# Computed trials of a nanobody against a helix-turn-helix protein

The target is the helix-turn-helix protein from Paenibacillus cellulosilyticus.

Target sequence: MINVNLGQVIRKIRVEKGLKGNFIANQIGVTPSALSKYESGERKIPSDKLPGLAVALGVPIDLFFDKNIDVTPILTT

Starting nanobody sequence: QVQLAESGGGLVQAGGSLRLSCAASGRTSDIYLNGWFRQAPGKERDFVAGITGDTGDIYYADSVKGRFTITRDNYKNTLYLQMDSLKPEDTAVYYCKGSGRRSSYSGSNSVWGQGTLVTVSS

Here is the predicted structure of the unmutated complex.
């Protein structure tokens, strides 16, 4: 298994916005278990899920590719 | 500051190929080039290909997978998009995207180029 930081970005955004995992999972059509595996990096997020994730999280999709996302305003994990 | 300039667009017949380049100028040590997006007339800007900033993983939109290849030359601070087997549906203005060295989860710190037009004739 390869750890993919995109999942950690997704989780941090979700938690910062106060969104529950089962809500996001439902919005993109996956099980909560599958979302958990995406967020942990255990499973790579399929490319076709990225647009739905962006909509569900209320962020532009381009955010997912940024480097060294500053956690200062969202560092409340 | 940093400016991004796309080049390599043009008119090409279906089945043809183009190679897009995105060059950063200015304070380029403060920028990470990480993606290509496109906007067809009357449509929203769509994701094409990207390289994740922290892990370097590459993602492609399903519509271009197997036909387009994104690469990045970190030394030249240049991003490329090789587009093969072009279809009329690929006609759009193509934008490269970068980010500063820091972004917040509440919003992206994106830098966009002005775009380069790709027209694929049938």
């Amino acid at each position: 298994m390869i750890n993919v930081n995109l999942g950690q970005v997704i989780r941090k955004i979700r938690v910062e916005k106060g969104l529950k995992g089962n809500f996001i999972a439902n919005q993109i059509g996956v099980t909560p278990s599958a979302l958990s595996k995406y967020e942990s990096g255990e499973r790579k997020i399929p490319s076709d899920k990225l647009p739905g994730l962006a909509v569900a999280l209320g962020v532009p999709i381009d955010l997912f590719f940024d480097k060294n996302i500053d956690v200062t305003p969202i560092l409340t994990t | 500051q940093v400016q991004l300039a796309e080049s390599g667009g043009g008119l090409v017949q279906a089945g043809g190929s183009l190679r897009l380049s995105c060059a950063a100028s200015g304070r380029t040590s403060d920028i990470y080039l990480n993606g290509w997006f496109r906007q067809a007339p009357g449509k929203e800007r769509d994701f094409v290909a990207g390289i994740t900033g922290d892990t370097g993983d590459i993602y492609y939109a399903d519509s271009v997978k197997g036909r387009f290849t994104i690469t990045r030359d970190n030394y030249k601070n240049t991003l490329y998009l090789q587009m093969d087997s072009l279809k009329p549906e690929d006609t759009a203005v193509y934008y490269c995207k970068g980010s500063g060295r820091r972004s917040s989860y509440s919003g992206s710190n994106s830098v966009w180029g002005q775009g380069t037009l790709v027209t694929v004739s049938s």

Every structure and every binding outcome below is computed by a model; none has been measured in the laboratory. Residues are numbered sequentially along each chain.

## Trial 1: I58T + S99Q

With I58T + S99Q, the binder is expected to bind much less tightly than the starting design, which remains the reference. I58, in CDR2, only grazes target K44, while S99, in CDR3, rests against target D66. The model finds no dependable pose for the variant, so its new contacts cannot be read. One possible reason is size: glutamine is considerably longer than serine and may not fit where the small side chain sat beside D66.

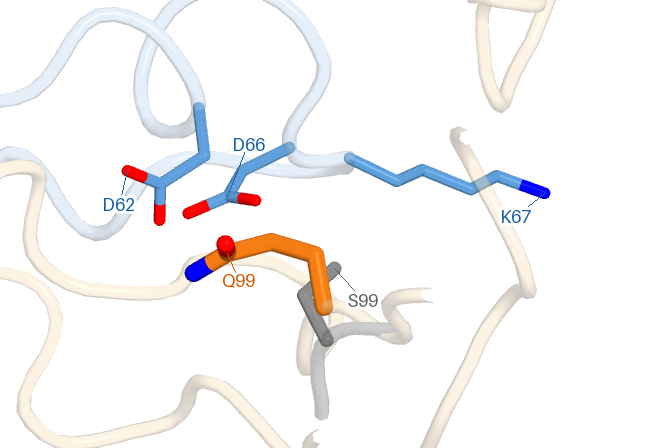
Close-up of S99Q near target D62, D66 and K67, with the old side chain gray, the new one orange and the target's residues blue, the variant laid onto the earlier design's pose. Dashes in these pictures mark polar contacts in a single prediction; the text counts only contacts that most of the models share.

## Trial 2: D54E + S110I

Consider D54E + S110I, which is predicted to worsen binding by a wide margin; neither change is kept. In the reference, D54 in CDR2 lies against target N5 and its side chain hydrogen-bonds to the backbone of N68. S110 in CDR3 hydrogen-bonds to target D62. The variant's pose is too uncertain to show what replaces these contacts. Isoleucine has no polar group in its side chain, so the bond to D62 is probably lost, though the trial cannot separate that from the change at 54.

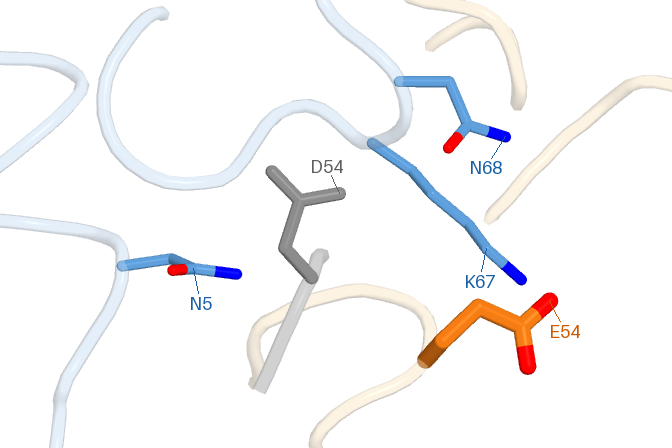
Close-up of D54E near target N5, K67 and N68, with the variant laid onto the earlier design's pose.

## Trial 3: N34D + G50R

After N34D + G50R, the binder is predicted to hold on to the target far more loosely than the reference does, and the reference stands. N34, in CDR1, sits against target F65 and hydrogen-bonds through its side chain to that residue's backbone. G50, in CDR2, comes only lightly near F65. No reliable arrangement emerges for the pair of changes. Arginine puts a long, charged side chain where glycine had none, and crowding beside F65 is a plausible cause.

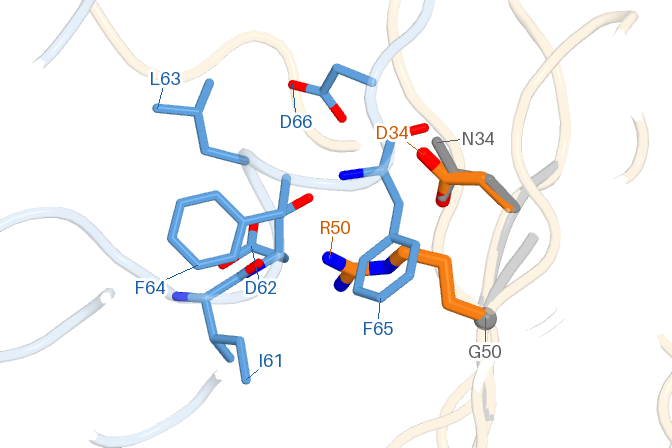
Close-up of G50R and N34D near target I61, D62, L63, F64, F65 and D66, with the variant laid onto the earlier design's pose.

## Trial 4: K97R + S104R

With K97R + S104R, the binder is expected to bind more tightly, and both changes pass into the reference. Both positions are in CDR3. K97 already touches target D62, hydrogen-bonds to its backbone and forms a salt bridge with D66; R97 keeps all of this and adds a salt bridge with D62. S104 has only faint contacts, whereas R104 forms a salt bridge with target D70. Elsewhere, S99 loses D66 and W112 loses D62, while S103 gains a backbone-to-backbone hydrogen bond with N68 and Y105 reaches E16. Extra positive charge facing acidic residues likely helps, but the two arginines are not tested apart.

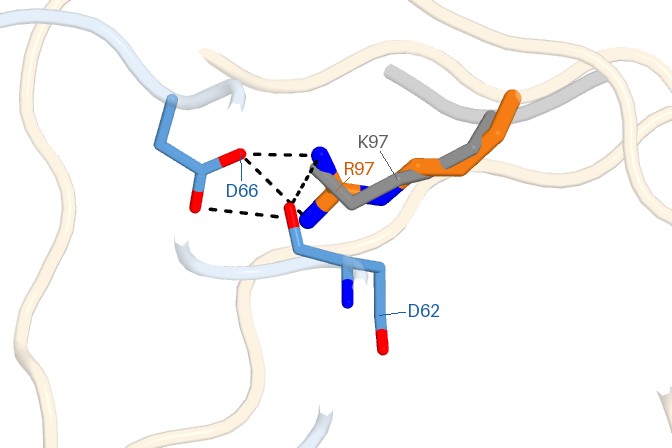
Close-up of K97R near target D62 and D66.

## Trial 5: R97D + R104K

Consider R97D + R104K, which is predicted to worsen binding severely; the reference keeps both arginines. R97 bridges target D62 and D66, and R104 pairs with D70. The model gives no trustworthy pose for the variant. Lysine at 104 preserves the positive charge, but aspartate at 97 reverses it, setting acid against acid. That repulsion is the likelier source of trouble, although the changes come together.

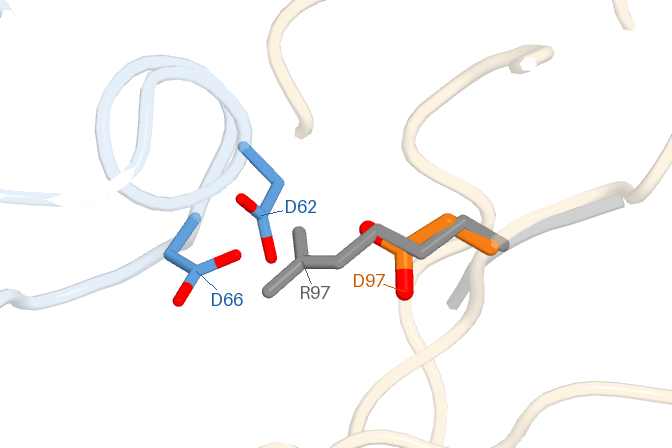
Close-up of R97D near target D62 and D66, with the variant laid onto the earlier design's pose.

## Trial 6: T52F + G53E + Y59W

After T52F + G53E + Y59W, the binder is predicted to hold on to the target more tightly than the reference does, and all three CDR2 changes are adopted. T52 touches only target F65; F52 reaches V4, N5, L6, V9, F65 and K67. G53 gives up a backbone-to-backbone hydrogen bond with F65, and E53 now lies against K67. W59 keeps the tyrosine's contacts with L6, K44, S47, L50 and F65, and adds a side-chain hydrogen bond to the backbone of I45.

Around them, D54 forms a salt bridge with K67 and W112 returns to D62, while Y32 loses K67, S103 loses N68 and Y105 loses V71. The larger nonpolar surface at 52 probably contributes, but the gain belongs to the three changes jointly.

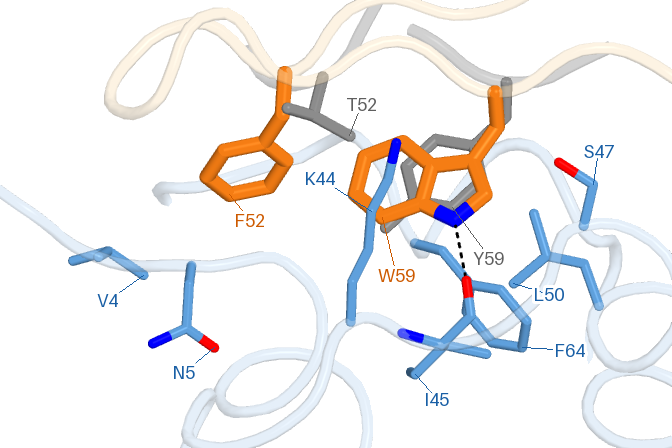
Close-up of Y59W and T52F near target V4, N5, K44, I45, S47, L50 and F64.

## Trial 7: F52T + W59Y + R97K

With F52T + W59Y + R97K, the binder is expected to bind much less tightly, so the reference is unchanged. Here the pose can be read. T52 shrinks back to a single contact with target F65, losing V4, N5, L6, V9 and K67. Y59 retains its neighbours but not the hydrogen bond to the backbone of I45. K97 still touches D62 and bridges D66, but no longer bridges D62 or bonds to its backbone. The broad loss of contact at 52 is the most visible deficit and may weigh heavily, though three changes share the result.

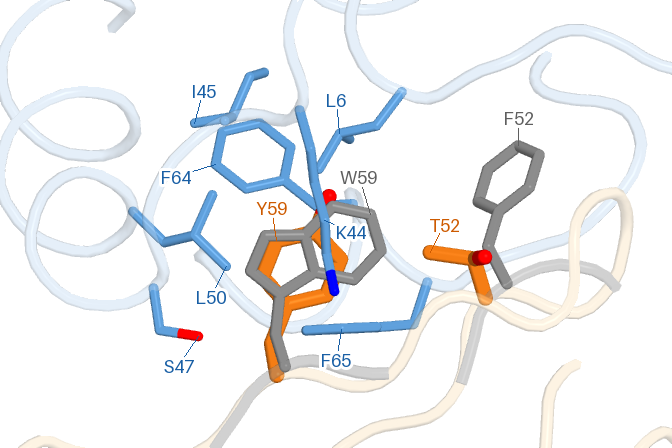
Close-up of W59Y and F52T near target L6, K44, I45, S47, L50, F64 and F65.

## Trial 8: D57H + R101K + G107A

Consider D57H + R101K + G107A, which is predicted to worsen binding greatly; none of the three is carried forward. D57, in CDR2, lies against target K44. In CDR3, R101 makes slight contact with N68, and G107 has no lasting contact. The variant's pose is not dependable. Histidine removes the negative charge facing K44, which may matter, while the lysine at 101 keeps its positive charge. The contacts offer no explanation for any effect of G107A.

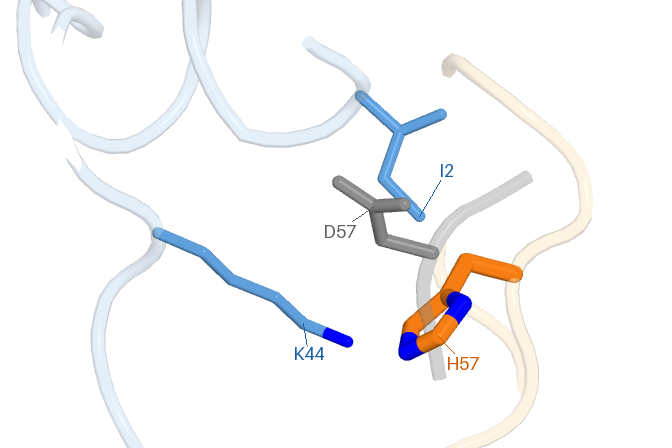
Close-up of D57H near target I2 and K44.

## Trial 9: N34G + F52Y + S103M

After N34G + F52Y + S103M, the binder is predicted to hold on to the target far more loosely than the reference does, and the reference persists. N34 lies against target F65. F52 fills the space among V4, N5, L6, V9, F65 and K67. S103, in CDR3, makes only slight contact with N68, I69 and D70. The model cannot place the variant reliably. Tyrosine keeps the aromatic ring at 52 but adds a polar hydroxyl, perhaps unwelcome beside L6 and V9; the other two changes could equally be responsible.

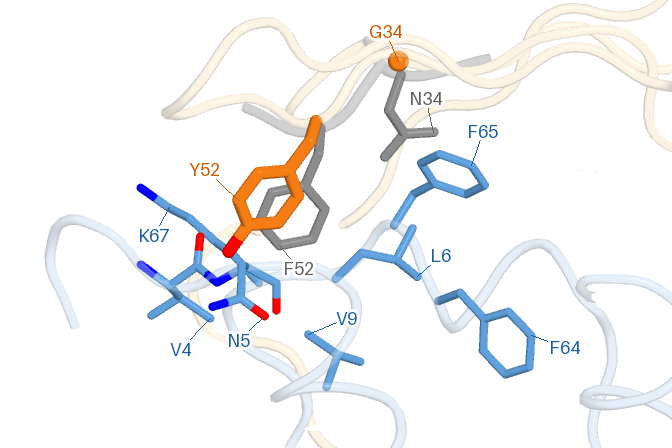
Close-up of F52Y and N34G near target V4, N5, L6, V9, F64, F65 and K67, with the variant laid onto the earlier design's pose.

## Trial 10: E53S + T55S + R97K

With E53S + T55S + R97K, the binder is expected to bind much less tightly, and the reference is retained. E53 and T55, both in CDR2, rest against target K67 and N5 respectively, while R97 engages D62 and D66. The new pose is too unsure to compare contact by contact. Serine at 53 is shorter and uncharged, so it probably loses the attraction to K67. Whether that, the milder change at 55 or the swap at 97 matters most is not resolved.

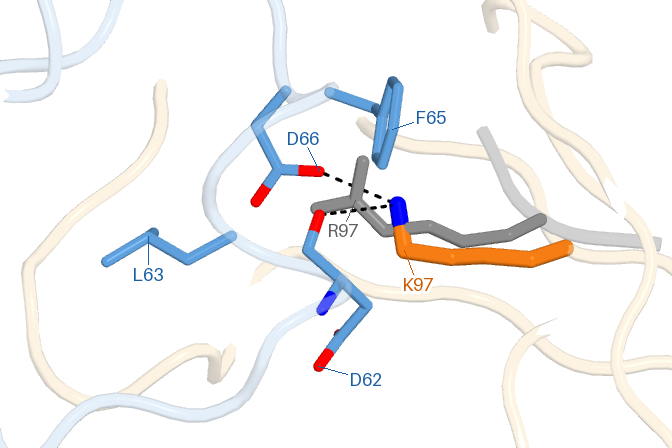
Close-up of R97K near target D62, L63, F65 and D66.

## Trial 11: S103F + Y105W

Consider S103F + Y105W, which is predicted to worsen binding markedly; the reference keeps serine and tyrosine. Both residues are in CDR3. F103 adds little, with only a faint contact to target D70. W105 does gain ground, touching I13, E16 and L63 where Y105 had no stable partner. Y32 also regains K67, and R102 forms a salt bridge with D66. Against this, F52 loses F65 and K67, and D54 loses N3. The bulkier CDR3 side chains may have shifted the binder enough to weaken CDR2's hold, so new contacts alone do not guarantee a better prediction.

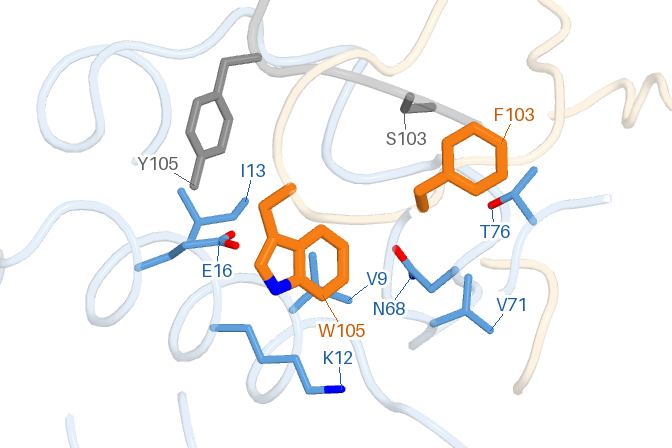
Close-up of Y105W and S103F near target V9, K12, I13, E16, N68, V71 and T76, with the old binder laid onto the new pose.

## Trial 12: R97K + G100Y

After R97K + G100Y, the binder is predicted to hold on to the target more tightly than the reference does, and both changes become part of it. K97 still touches target D62 and bridges D66, but gives up the salt bridge with D62 and the hydrogen bond to its backbone. Y100, in CDR3, makes no stable contact of its own, as was true of G100. The visible gain is at Y32 in CDR1, which now lies against K67 and hydrogen-bonds through its side chain to the backbones of F65 and K67. Those bonds may account for the improvement, but the contacts do not show how the changes produce them.

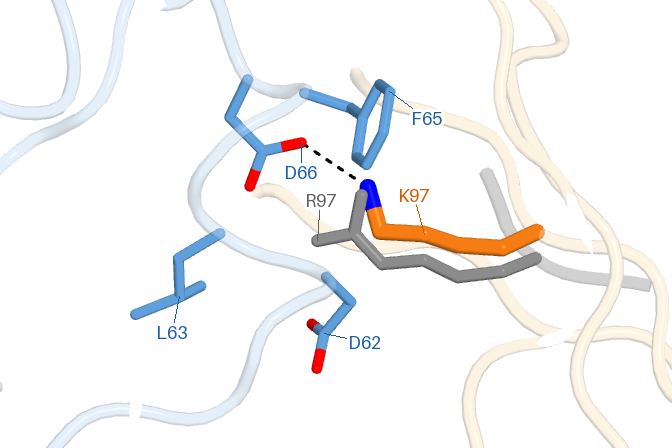
Close-up of R97K near target D62, L63, F65 and D66.

## Trial 13: Y32V + S110E

With Y32V + S110E, the binder is expected to bind much less tightly, leaving the reference as it was. Y32 hydrogen-bonds to the backbones of target F65 and K67 and lies against K67. S110 comes only slightly near D62, L63 and D66. No dependable pose results. Valine has neither a ring nor a hydrogen-bonding group, so it probably cannot do the tyrosine's work, but the glutamate introduced near two target acids is not tested separately.

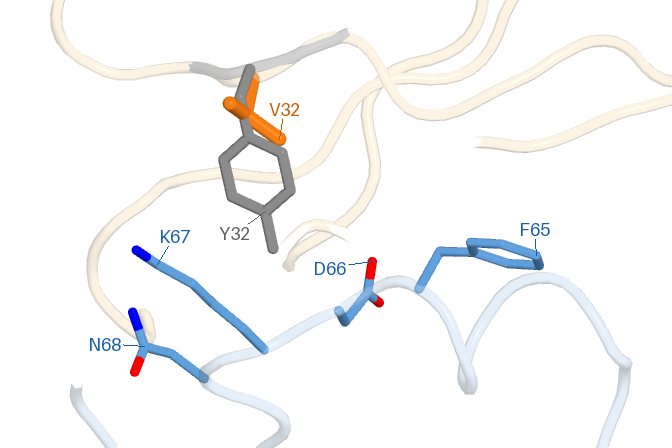
Close-up of Y32V near target F65, D66, K67 and N68, with the variant laid onto the earlier design's pose.

## Trial 14: K97N + S103G

Consider K97N + S103G, which is predicted to worsen binding substantially; the reference holds on to K97 and S103. K97 touches target D62 and bridges D66, while the side chain of S103 hydrogen-bonds to the backbone of N68. The variant settles into no reliable pose. Asparagine is polar but neutral, so the salt bridge cannot survive, and this is a likely cost. Glycine, with no side chain, would also forfeit the bond to N68.

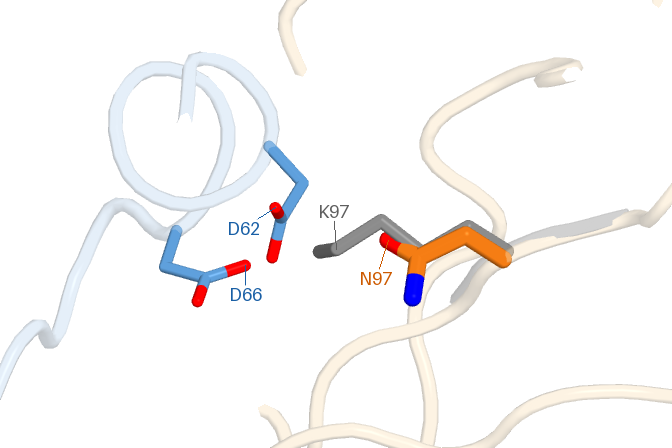
Close-up of K97N near target D62 and D66, with the variant laid onto the earlier design's pose.

## Trial 15: D54E + N109H

After D54E + N109H, the binder is predicted to hold on to the target far more loosely than the reference does, and neither change is accepted. D54 now has a fuller role than at the start: it touches target V4 and K67, hydrogen-bonds to the backbone of V4 and bridges K67. N109, in CDR3, has slight contact with D66 and N68. The model offers no firm pose. Glutamate carries the same charge as aspartate, so its extra length may be what fits poorly, unless the histidine is to blame.

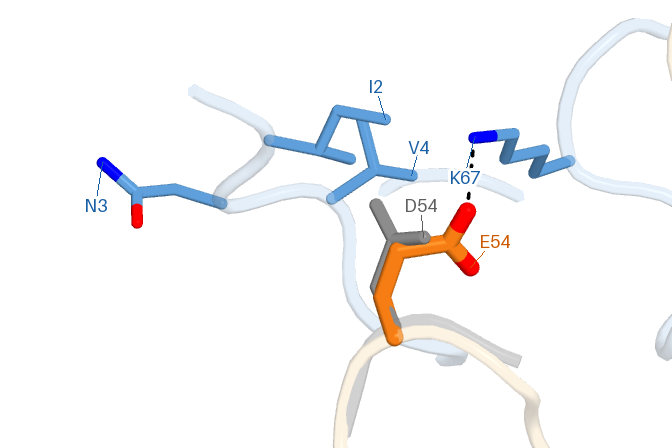
Close-up of D54E near target I2, N3, V4 and K67.

## Trial 16: Y32R + F52A + K97L

With Y32R + F52A + K97L, the binder is expected to bind much less tightly, and the reference remains in place. The changes strike three established contacts: Y32 with target F65 and K67, F52 with its wide nonpolar neighbourhood, and K97 with D62 and D66. The pose is unreliable. Leucine cannot pair with the acids, alanine covers little surface, and arginine brings positive charge towards K67. Any of these losses could contribute, and the trial does not rank them.

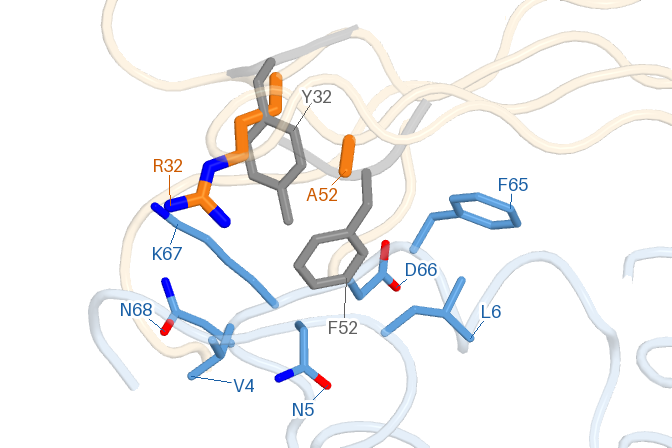
Close-up of F52A and Y32R near target V4, N5, L6, F65, D66, K67 and N68, with the variant laid onto the earlier design's pose.

## Trial 17: I51L + W59S + R101N

Consider I51L + W59S + R101N, which is predicted to worsen binding strongly; all three are dropped. I51, in CDR2, only skims target F65. W59 touches L6, K44, S47, L50 and F65 and hydrogen-bonds to the backbone of I45. R101 bonds to N68 through its own backbone, with its positive charge close to K67. The model finds no dependable pose. Serine is far too small to replace tryptophan's contact surface, which is the likeliest loss, while removing the like charge at 101 brings no visible rescue.

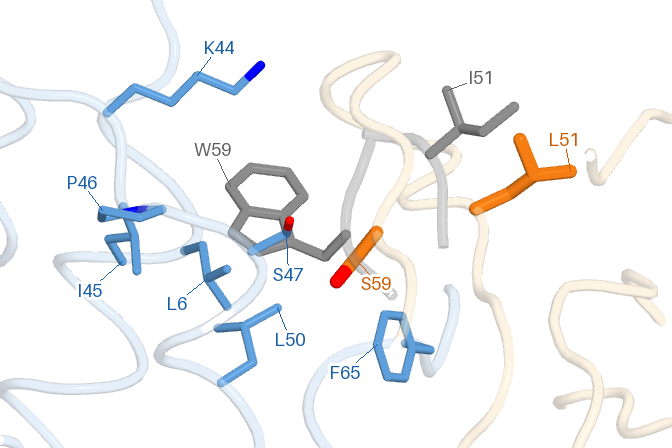
Close-up of W59S and I51L near target L6, K44, I45, P46, S47, L50 and F65.

## Trial 18: E53A + I58W + R101T

After E53A + I58W + R101T, the binder is predicted to hold on to the target far more loosely than the reference does, which therefore stays unchanged. A53 loses the glutamate's contact with target K67. W58 and T101 keep the backbone hydrogen bonds to K44 and N68, and S99 gains contact with D66. Losing the negative charge opposite K67 may hurt, but the listed contacts seem too well preserved to explain so large a drop.

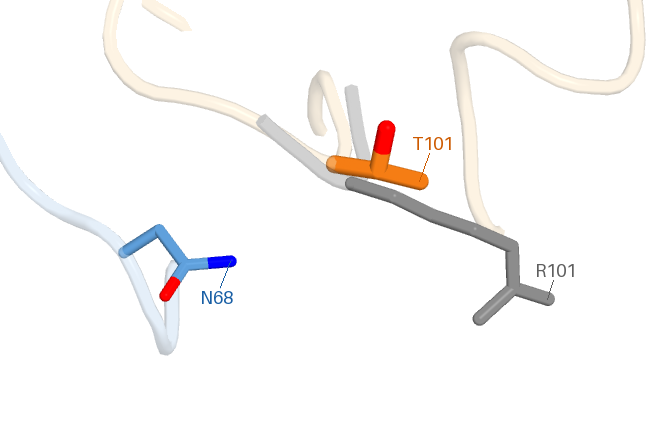
Close-up of R101T near target N68.

## The final design

The best design is the reference set in trial 12. It differs from the start by T52F, G53E, Y59W, G100Y and S104R, with lysine restored at 97, and is predicted to bind far more tightly than the start.

Final nanobody sequence: QVQLAESGGGLVQAGGSLRLSCAASGRTSDIYLNGWFRQAPGKERDFVAGIFEDTGDIWYADSVKGRFTITRDNYKNTLYLQMDSLKPEDTAVYYCKGSYRRSRYSGSNSVWGQGTLVTVSS

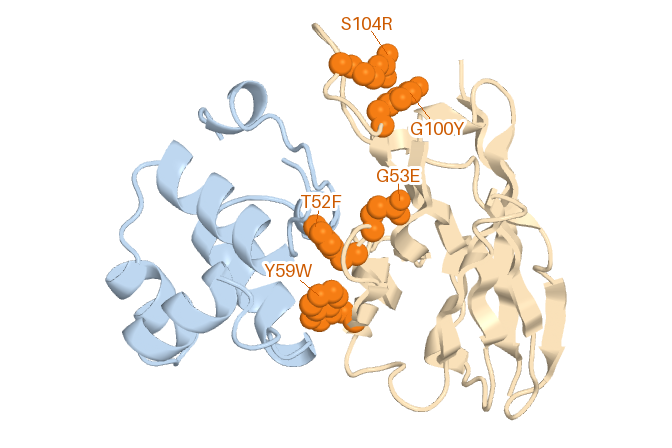
The whole final complex, with the target pale blue, the binder pale orange and the side chains that differ from the start shown as orange spheres.

## What this target wants from a binder

The predictions favor a CDR2 that presents broad aromatic surface between two acids. Phenylalanine at 52 covers V4, L6, V9 and F65, and tryptophan at 59 spans L6 to F65 while bonding to the backbone of I45. Smaller side chains at either position, and tyrosine at 52, appear only in failing combinations once the aromatics are in place. Aspartate at 54 and glutamate at 53 suit K67; lengthening the first or neutralizing the second accompanies large losses.

In CDR3, position 97 needs a positive charge facing D62 and D66. Both lysine and arginine occur in successful designs, whereas aspartate, asparagine and leucine do not. Small serines at 99, 103 and 110 are the safer choice, and acids near D62 and D66 are best avoided. In CDR1, tyrosine at 32 and asparagine at 34 support the contacts around F65.

Some doubt remains. Every trial combines changes, so no single position is proven decisive. Tyrosine at 100 has no contact that explains its place, and the salt bridge from R104 to D70 is not among the final design's contacts.